User: The target is an amino acid racemase from Pseudomonadota.
Target sequence: MIACNTAHYWFEQLKTKSKVEMLSMIEATVNEVVQSGKQRIGLLATDATLATKLYKNRLEAQGLTFIRPTEEGQKAVMESIYLLKSGEVEQSVALMLKQRDELIRLGAESIILGCTEVPIILAKEIEKEPHLYVDSTLALVRAAIHWYQTH
Starting binder sequence: NKEFNIIILMMILIQVGKRIQIIRRIKKKSKKAKKLLKKVDKLMKKVVKFAKSDDDDDDDKELQKLYKEAEKLVKEVRKIAAQ

Computed backbone of the complex, before any changes:
Amino acid sequence: MIACNTAHYWFEQLKTKSKVEMLSMIEATVNEVVQSGKQRIGLLATDATLATKLYKNRLEAQGLTFIRPTEEGQKAVMESIYLLKSGEVEQSVALMLKQRDELIRLGAESIILGCTEVPIILAKEIEKEPHLYVDSTLALVRAAIHWYQTH
Amino acid sequence: NKEFNIIILMMILIQVGKRIQIIRRIKKKSKKAKKLLKKVDKLMKKVVKFAKSDDDDDDDKELQKLYKEAEKLVKEVRKIAAQ
């Protein structure tokens, strides 16, 4: 994958710490959603992320409702991600929009963007309705900044 | 803890870099994306320099600054992705 030239020095440290970073990202994202006051929370993420159940468990522990695509819908989410990587942008966007719409129809008030590709696929929609979406990478950055502003 | 925050910053920057490379491929905005990749590389170099520093006195202020720079890059990437 792509790495910045200077990241090479720290690459081995990053391999051994990846679970810690994922948990920090999930915690920051869930905290931001809790602070929003919204109750019904959708997730667009990879099969691997869903299999961990970490978003589901953390959201439900806060009393929130976790909404995910159906099993068939999740196959479309994965296909959308693969289509983006292969350069089939229009098909990728169409599939992801359908699953975004399904989450909204099921009652999602906020949608967590839980992988690298989804914010890119939905970039135009995020610009139209920025408060509907929570980018997990941005949530992590904001949580760190907030910590330093309050301590 | 300094090590924890260095790891988090590096993961954020790697994620940002991945997003930029995807944008280059799909939107053919190579000039803007190339500029952003250089900004990511420069910020990564600052993070590595900070990681090697023995001076602990201003760690919190430097981390604050690095996180704010990372936030700006995430927002810039999202803006370009929407164009």

Expert: Every structure and binding outcome here comes from computation, not from experiment.

User: The first trial changes the binder's Q to H at position 21 and Y to K at position 67. Q21 has no stable partner, while Y67 rests against target A144, I145 and Y148. What happens?

Expert: Predicted binding is far weaker, and the binder cannot be placed reliably. Replacing a ring with a charge on that hydrophobic patch is the likely cause, though H21 may contribute.

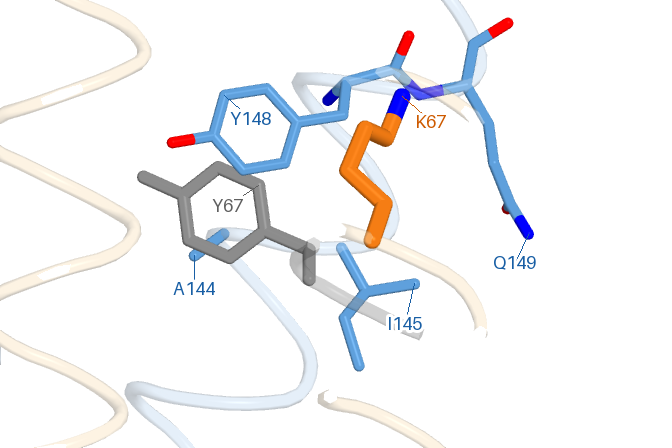
Y to K at position 67 near target A144, I145 and Y148, with the old side chain gray, the new one orange and target residues blue. Only one of the repeated predictions is pictured each time, with dashes for its possible hydrogen bonds; only those that persist from model to model count as bonds in the text.

User: Next come I to V at position 12 and A to K at position 82. I12 touches target L140 and V141; A82 touches A123 and E127.

Expert: This scores below the baseline, still the starting design. K82 reaches target K124 and forms a salt bridge with E127, but V12 loses V141. The smaller valine may underfill this greasy spot.

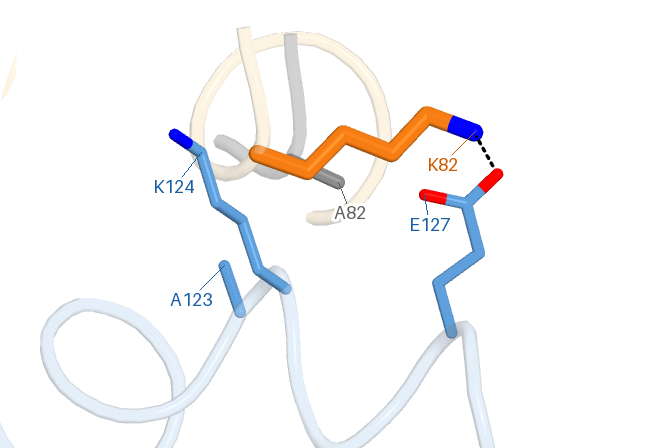
A to K at position 82, beside target A123, K124 and E127.

User: What about R to K at position 78 and A to G at position 81? R78 grazes target I126, E127, D135 and L138, and A81 grazes A123.

Expert: The pair is predicted to diminish binding sharply. The binder shifts, and K78 lies against target L138, near the like-charged R142. Repulsion could be responsible, as could glycine loosening the helix.

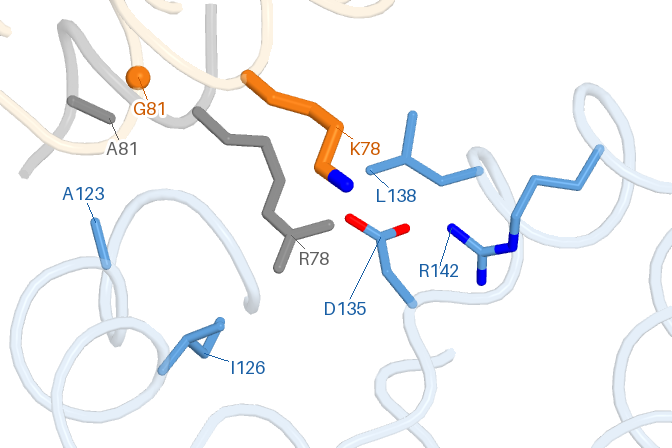
R to K at position 78 and A to G at position 81, with target A123, L138 and R142.

User: And F to Y at position 4 with Y to F at position 67? F4 touches target V20; Y67 covers A144, I145 and Y148.

Expert: The prediction is about level, so the baseline stays. Y4 adds a hydrogen bond to target S24, and F67 keeps the tyrosine's partners, suggesting that its hydroxyl is dispensable.

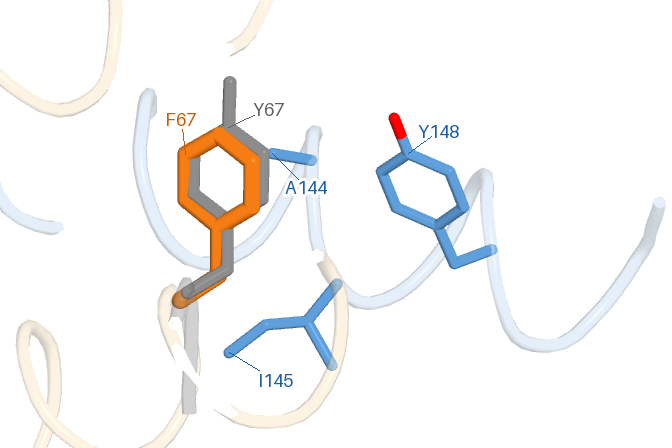
Y to F at position 67, against target A144, I145 and Y148.

User: Take M to D at position 44, which brushes target A7, with R to K at position 78, loosely near I126, E127, D135 and L138.

Expert: It comes out far behind in the prediction. D44 hydrogen-bonds to target N5 and T6, but the binder shifts, and its I8 and I12 leave L140. K78 again sits near R142. Appearing in both shifted designs makes it a suspect, though it is never tested alone.

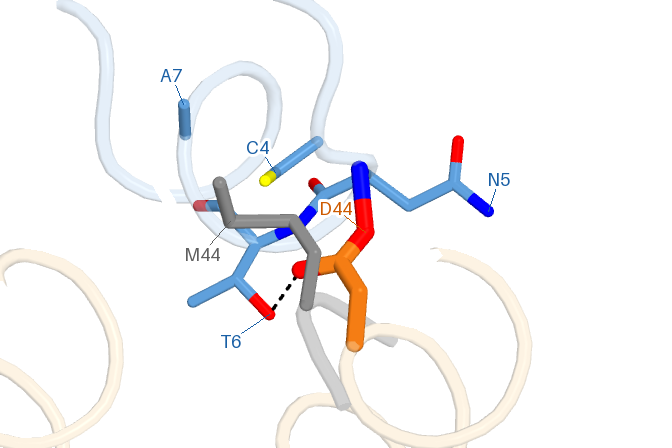
M to D at position 44, near target N5, T6 and A7.

User: How about V to T at position 48 and Y to F at position 67? V48 touches target T6, and Y67 meets A144, I145 and Y148.

Expert: This design is predicted to bind more tightly and becomes the baseline. T48 touches target Y9 and hydrogen-bonds to W10, while F67 adds V141. Since F67 brought no gain alongside Y4, the threonine's hydroxyl is the likelier source, but neither substitution is isolated.

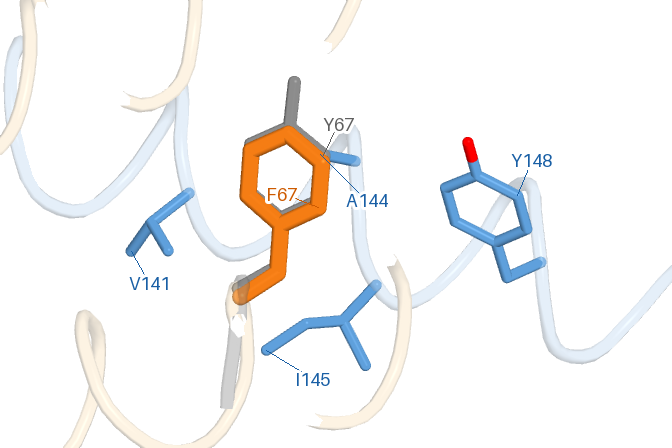
Y to F at position 67, among target V141, A144, I145 and Y148.

User: Now Q to N at position 15 and K to N at position 18. Q15 hydrogen-bonds to target T116 and touches T137; K18 skims T116.

Expert: Predicted binding hardly changes, and neither is kept. N15 hydrogen-bonds to both threonines and N18 stays peripheral, so an extra bond need not bring a gain.

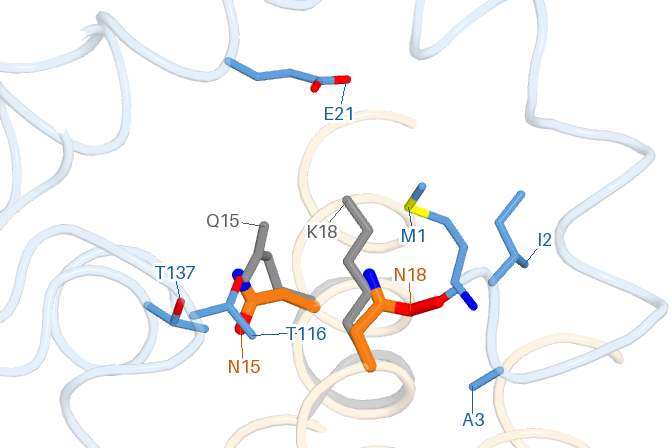
Q to N at position 15 and K to N at position 18, with target T116 and T137.

User: What of R to M at position 19 and D to V at position 41? R19 touches target P119 and I120, forms a salt bridge with D135 and hydrogen-bonds to T137. D41 touches I2 and hydrogen-bonds to T6.

Expert: Predicted binding is weaker. M19 touches target T116 and I120, V41 touches M1, and the polar bonds disappear. Removing the positive charge near D135 plausibly hurts, although V41 may share the blame.

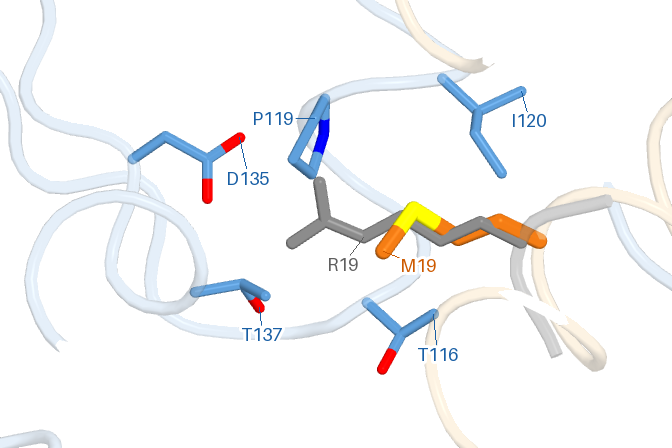
R to M at position 19, near target I120, D135 and T137.

User: Consider I to R at position 7 and Q to D at position 15. I7 touches target K17; Q15 hydrogen-bonds to T116 and touches T137.

Expert: Together they are predicted to boost binding, and both enter the baseline. R7 lies along target L14 and forms a salt bridge with E21, while D15 hydrogen-bonds to T116 and T137. Polar groups probably suit both sites, but their contributions cannot be separated.

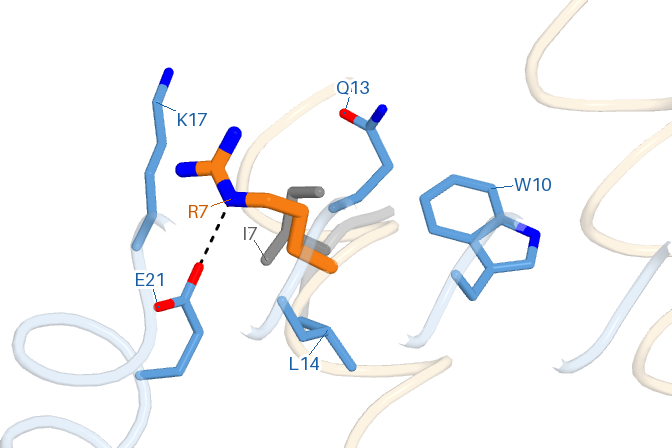
I to R at position 7, with target L14, K17 and E21.

User: Then I to L at position 8, which touches target E21 and L140, and L to V at position 63, which touches Y148?

Expert: The design scores level with the baseline, which stands. Both keep their partners, so the exact hydrophobic shape seems unimportant here.

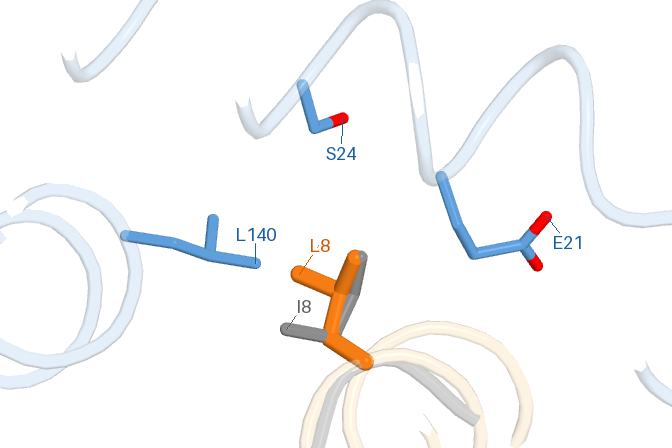
I to L at position 8, beside target E21 and L140.

User: How do M to Q at position 11 and E to W at position 71 fare? M11 meets target E21 and M25; E71 meets V141 and I145.

Expert: They make little predicted difference and are dropped. Q11 loses target M25. W71 touches V141 and I145 while the binder's F67 loses them, so the large ring may merely take over existing contact.

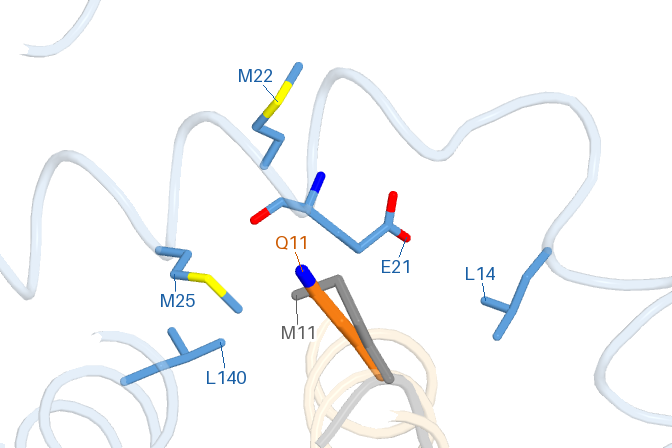
M to Q at position 11, near target E21 and M25.

User: Next are G to A at position 17, with no lasting contact, and K to D at position 79, which grazes target E127.

Expert: The prediction stays flat, and the baseline holds. A17 reaches target I2 and D79 has no steady partner; both positions seem marginal.

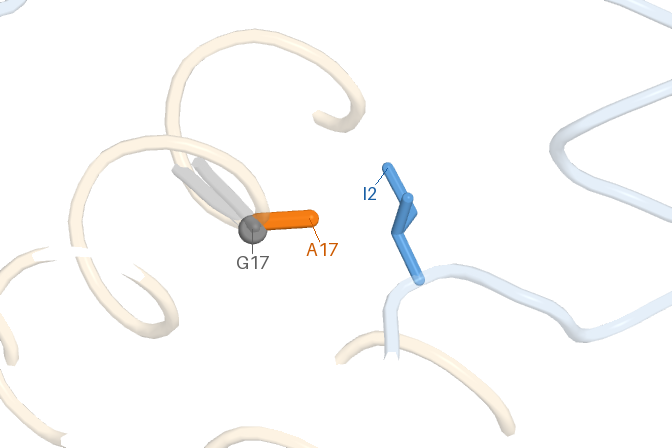
G to A at position 17, next to target I2.

User: What about N to A at position 5 and D to K at position 41? The binder's N5 hydrogen-bonds to target Y148, and D41 touches I2 and A3.

Expert: Predicted binding is much the same, so neither is adopted. A5 only brushes target Y148 and K41 disengages, suggesting that neither original contact is essential.

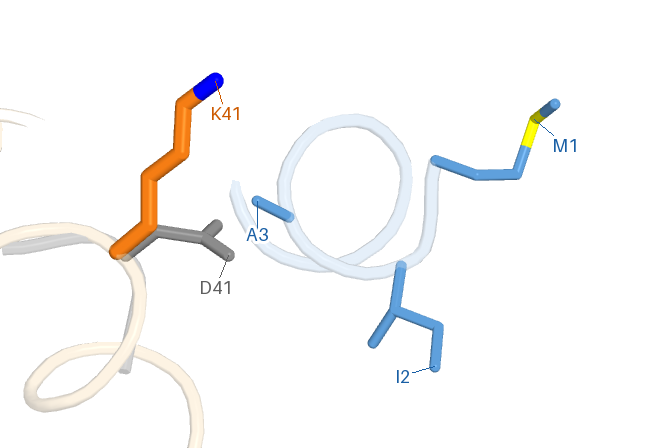
D to K at position 41, near target M1, I2 and A3.

User: And N to F at position 5 with Q to M at position 64? Both old residues meet target Y148, N5 through a hydrogen bond.

Expert: This comes out even in the prediction, leaving the baseline in place. F5 lies against target W147 and Y148, and M64 keeps Y148. This edge apparently accepts polar and greasy residues alike.

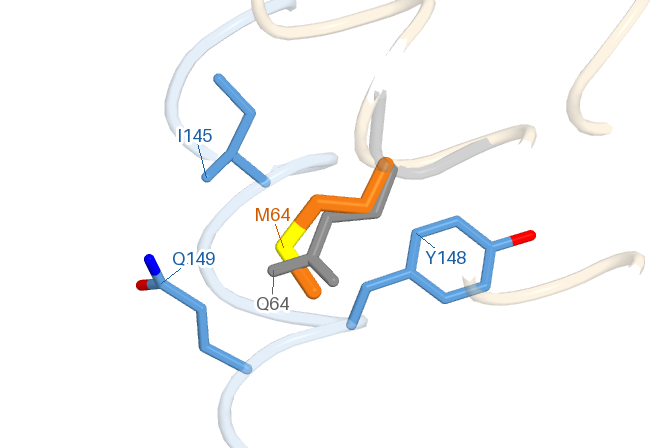
Q to M at position 64, beside target Y148.

User: Take R to K at position 19 and D to H at position 41. R19 bonds to target D135 and T137 and touches P119 and I120; D41 touches I2 and A3.

Expert: No real change is predicted, and the baseline remains. H41 keeps target A3. K19 touches T116, P119 and I120 but loses both bonds. Given the methionine result, positive charge may matter more than the salt bridge itself.

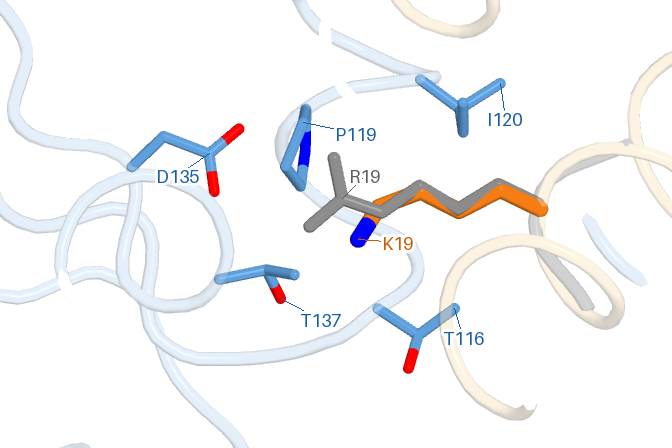
R to K at position 19, with target P119, I120 and D135.

User: Now R to H at position 7 and K to I at position 45. R7 touches target L14 and pairs with E21; K45 skims T6.

Expert: It scores about even and is not kept. I45 stays marginal, while H7 touches target W10, L14, K17 and E21 without a salt bridge. That bridge seems replaceable, perhaps because the binder's E3 now forms one with K17.

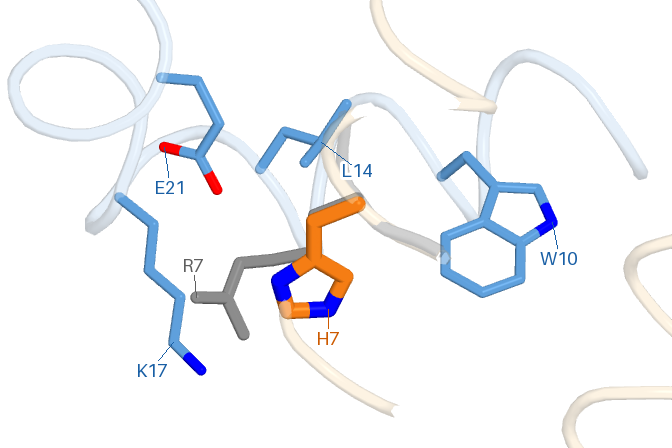
R to H at position 7, among target W10, L14, K17 and E21.

User: How about M to F at position 11, touching target E21 and M25, and I to L at position 22, touching L84, E117 and I120?

Expert: Predicted binding holds steady, as does the baseline. F11 adds target L140 and L22 keeps the same partners. With glutamine also tolerated, position 11 looks permissive.

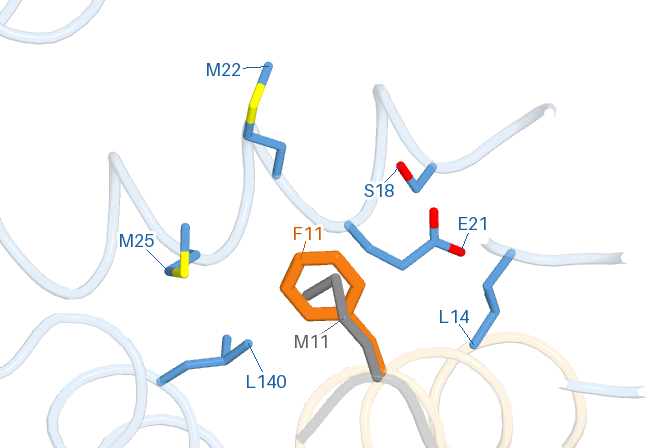
M to F at position 11, with target E21, M25 and L140.

User: And I to M at position 12 with T to S at position 48? I12 touches target T137, L140 and V141; T48 hydrogen-bonds to W10.

Expert: The pair comes out behind in the prediction. S48 keeps its bond, but M12 loses target L140. As with valine, the likely problem is a poorer fit than isoleucine's, though serine's missing methyl could contribute.

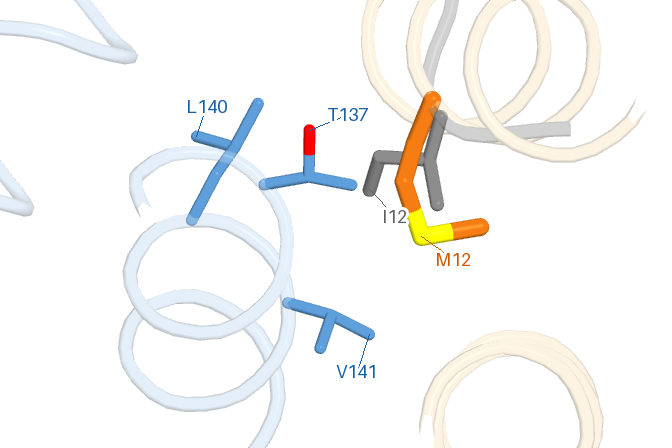
I to M at position 12, near target T137, L140 and V141.

User: Which design is best overall, and what does this target want?

Expert: The best carries I to R at position 7, Q to D at position 15, V to T at position 48 and Y to F at position 67. It is predicted to bind far more tightly than the start, with a confidently modelled interface.

Final sequence: NKEFNIRILMMILIDVGKRIQIIRRIKKKSKKAKKLLKKVDKLMKKVTKFAKSDDDDDDDKELQKLFKEAEKLVKEVRKIAAQ

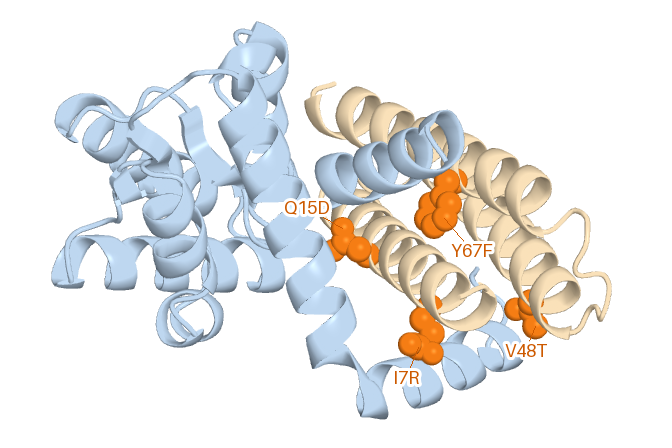
The whole final complex, with the target pale blue, the binder pale orange and the substituted side chains as orange spheres.

The predictions favor hydrophobic cover of the target's helix from L140 to Y148: isoleucine at binder position 12 and an aromatic ring at 67. They also favor a polar residue at 7 near target E21, a short hydrogen-bond acceptor at 15 for T116 and T137, a positive charge at 19 near D135, and threonine at 48 for W10. Binder positions 5, 11 and 64 appear flexible.

Because substitutions come in pairs, the cautions are inferences. The predictions disfavor lysine at 67 or 78, valine or methionine at 12 and methionine at 19, and possibly aspartate at 44 or glycine at 81. New polar bonds appear to be worth little when the hydrophobic contacts slip.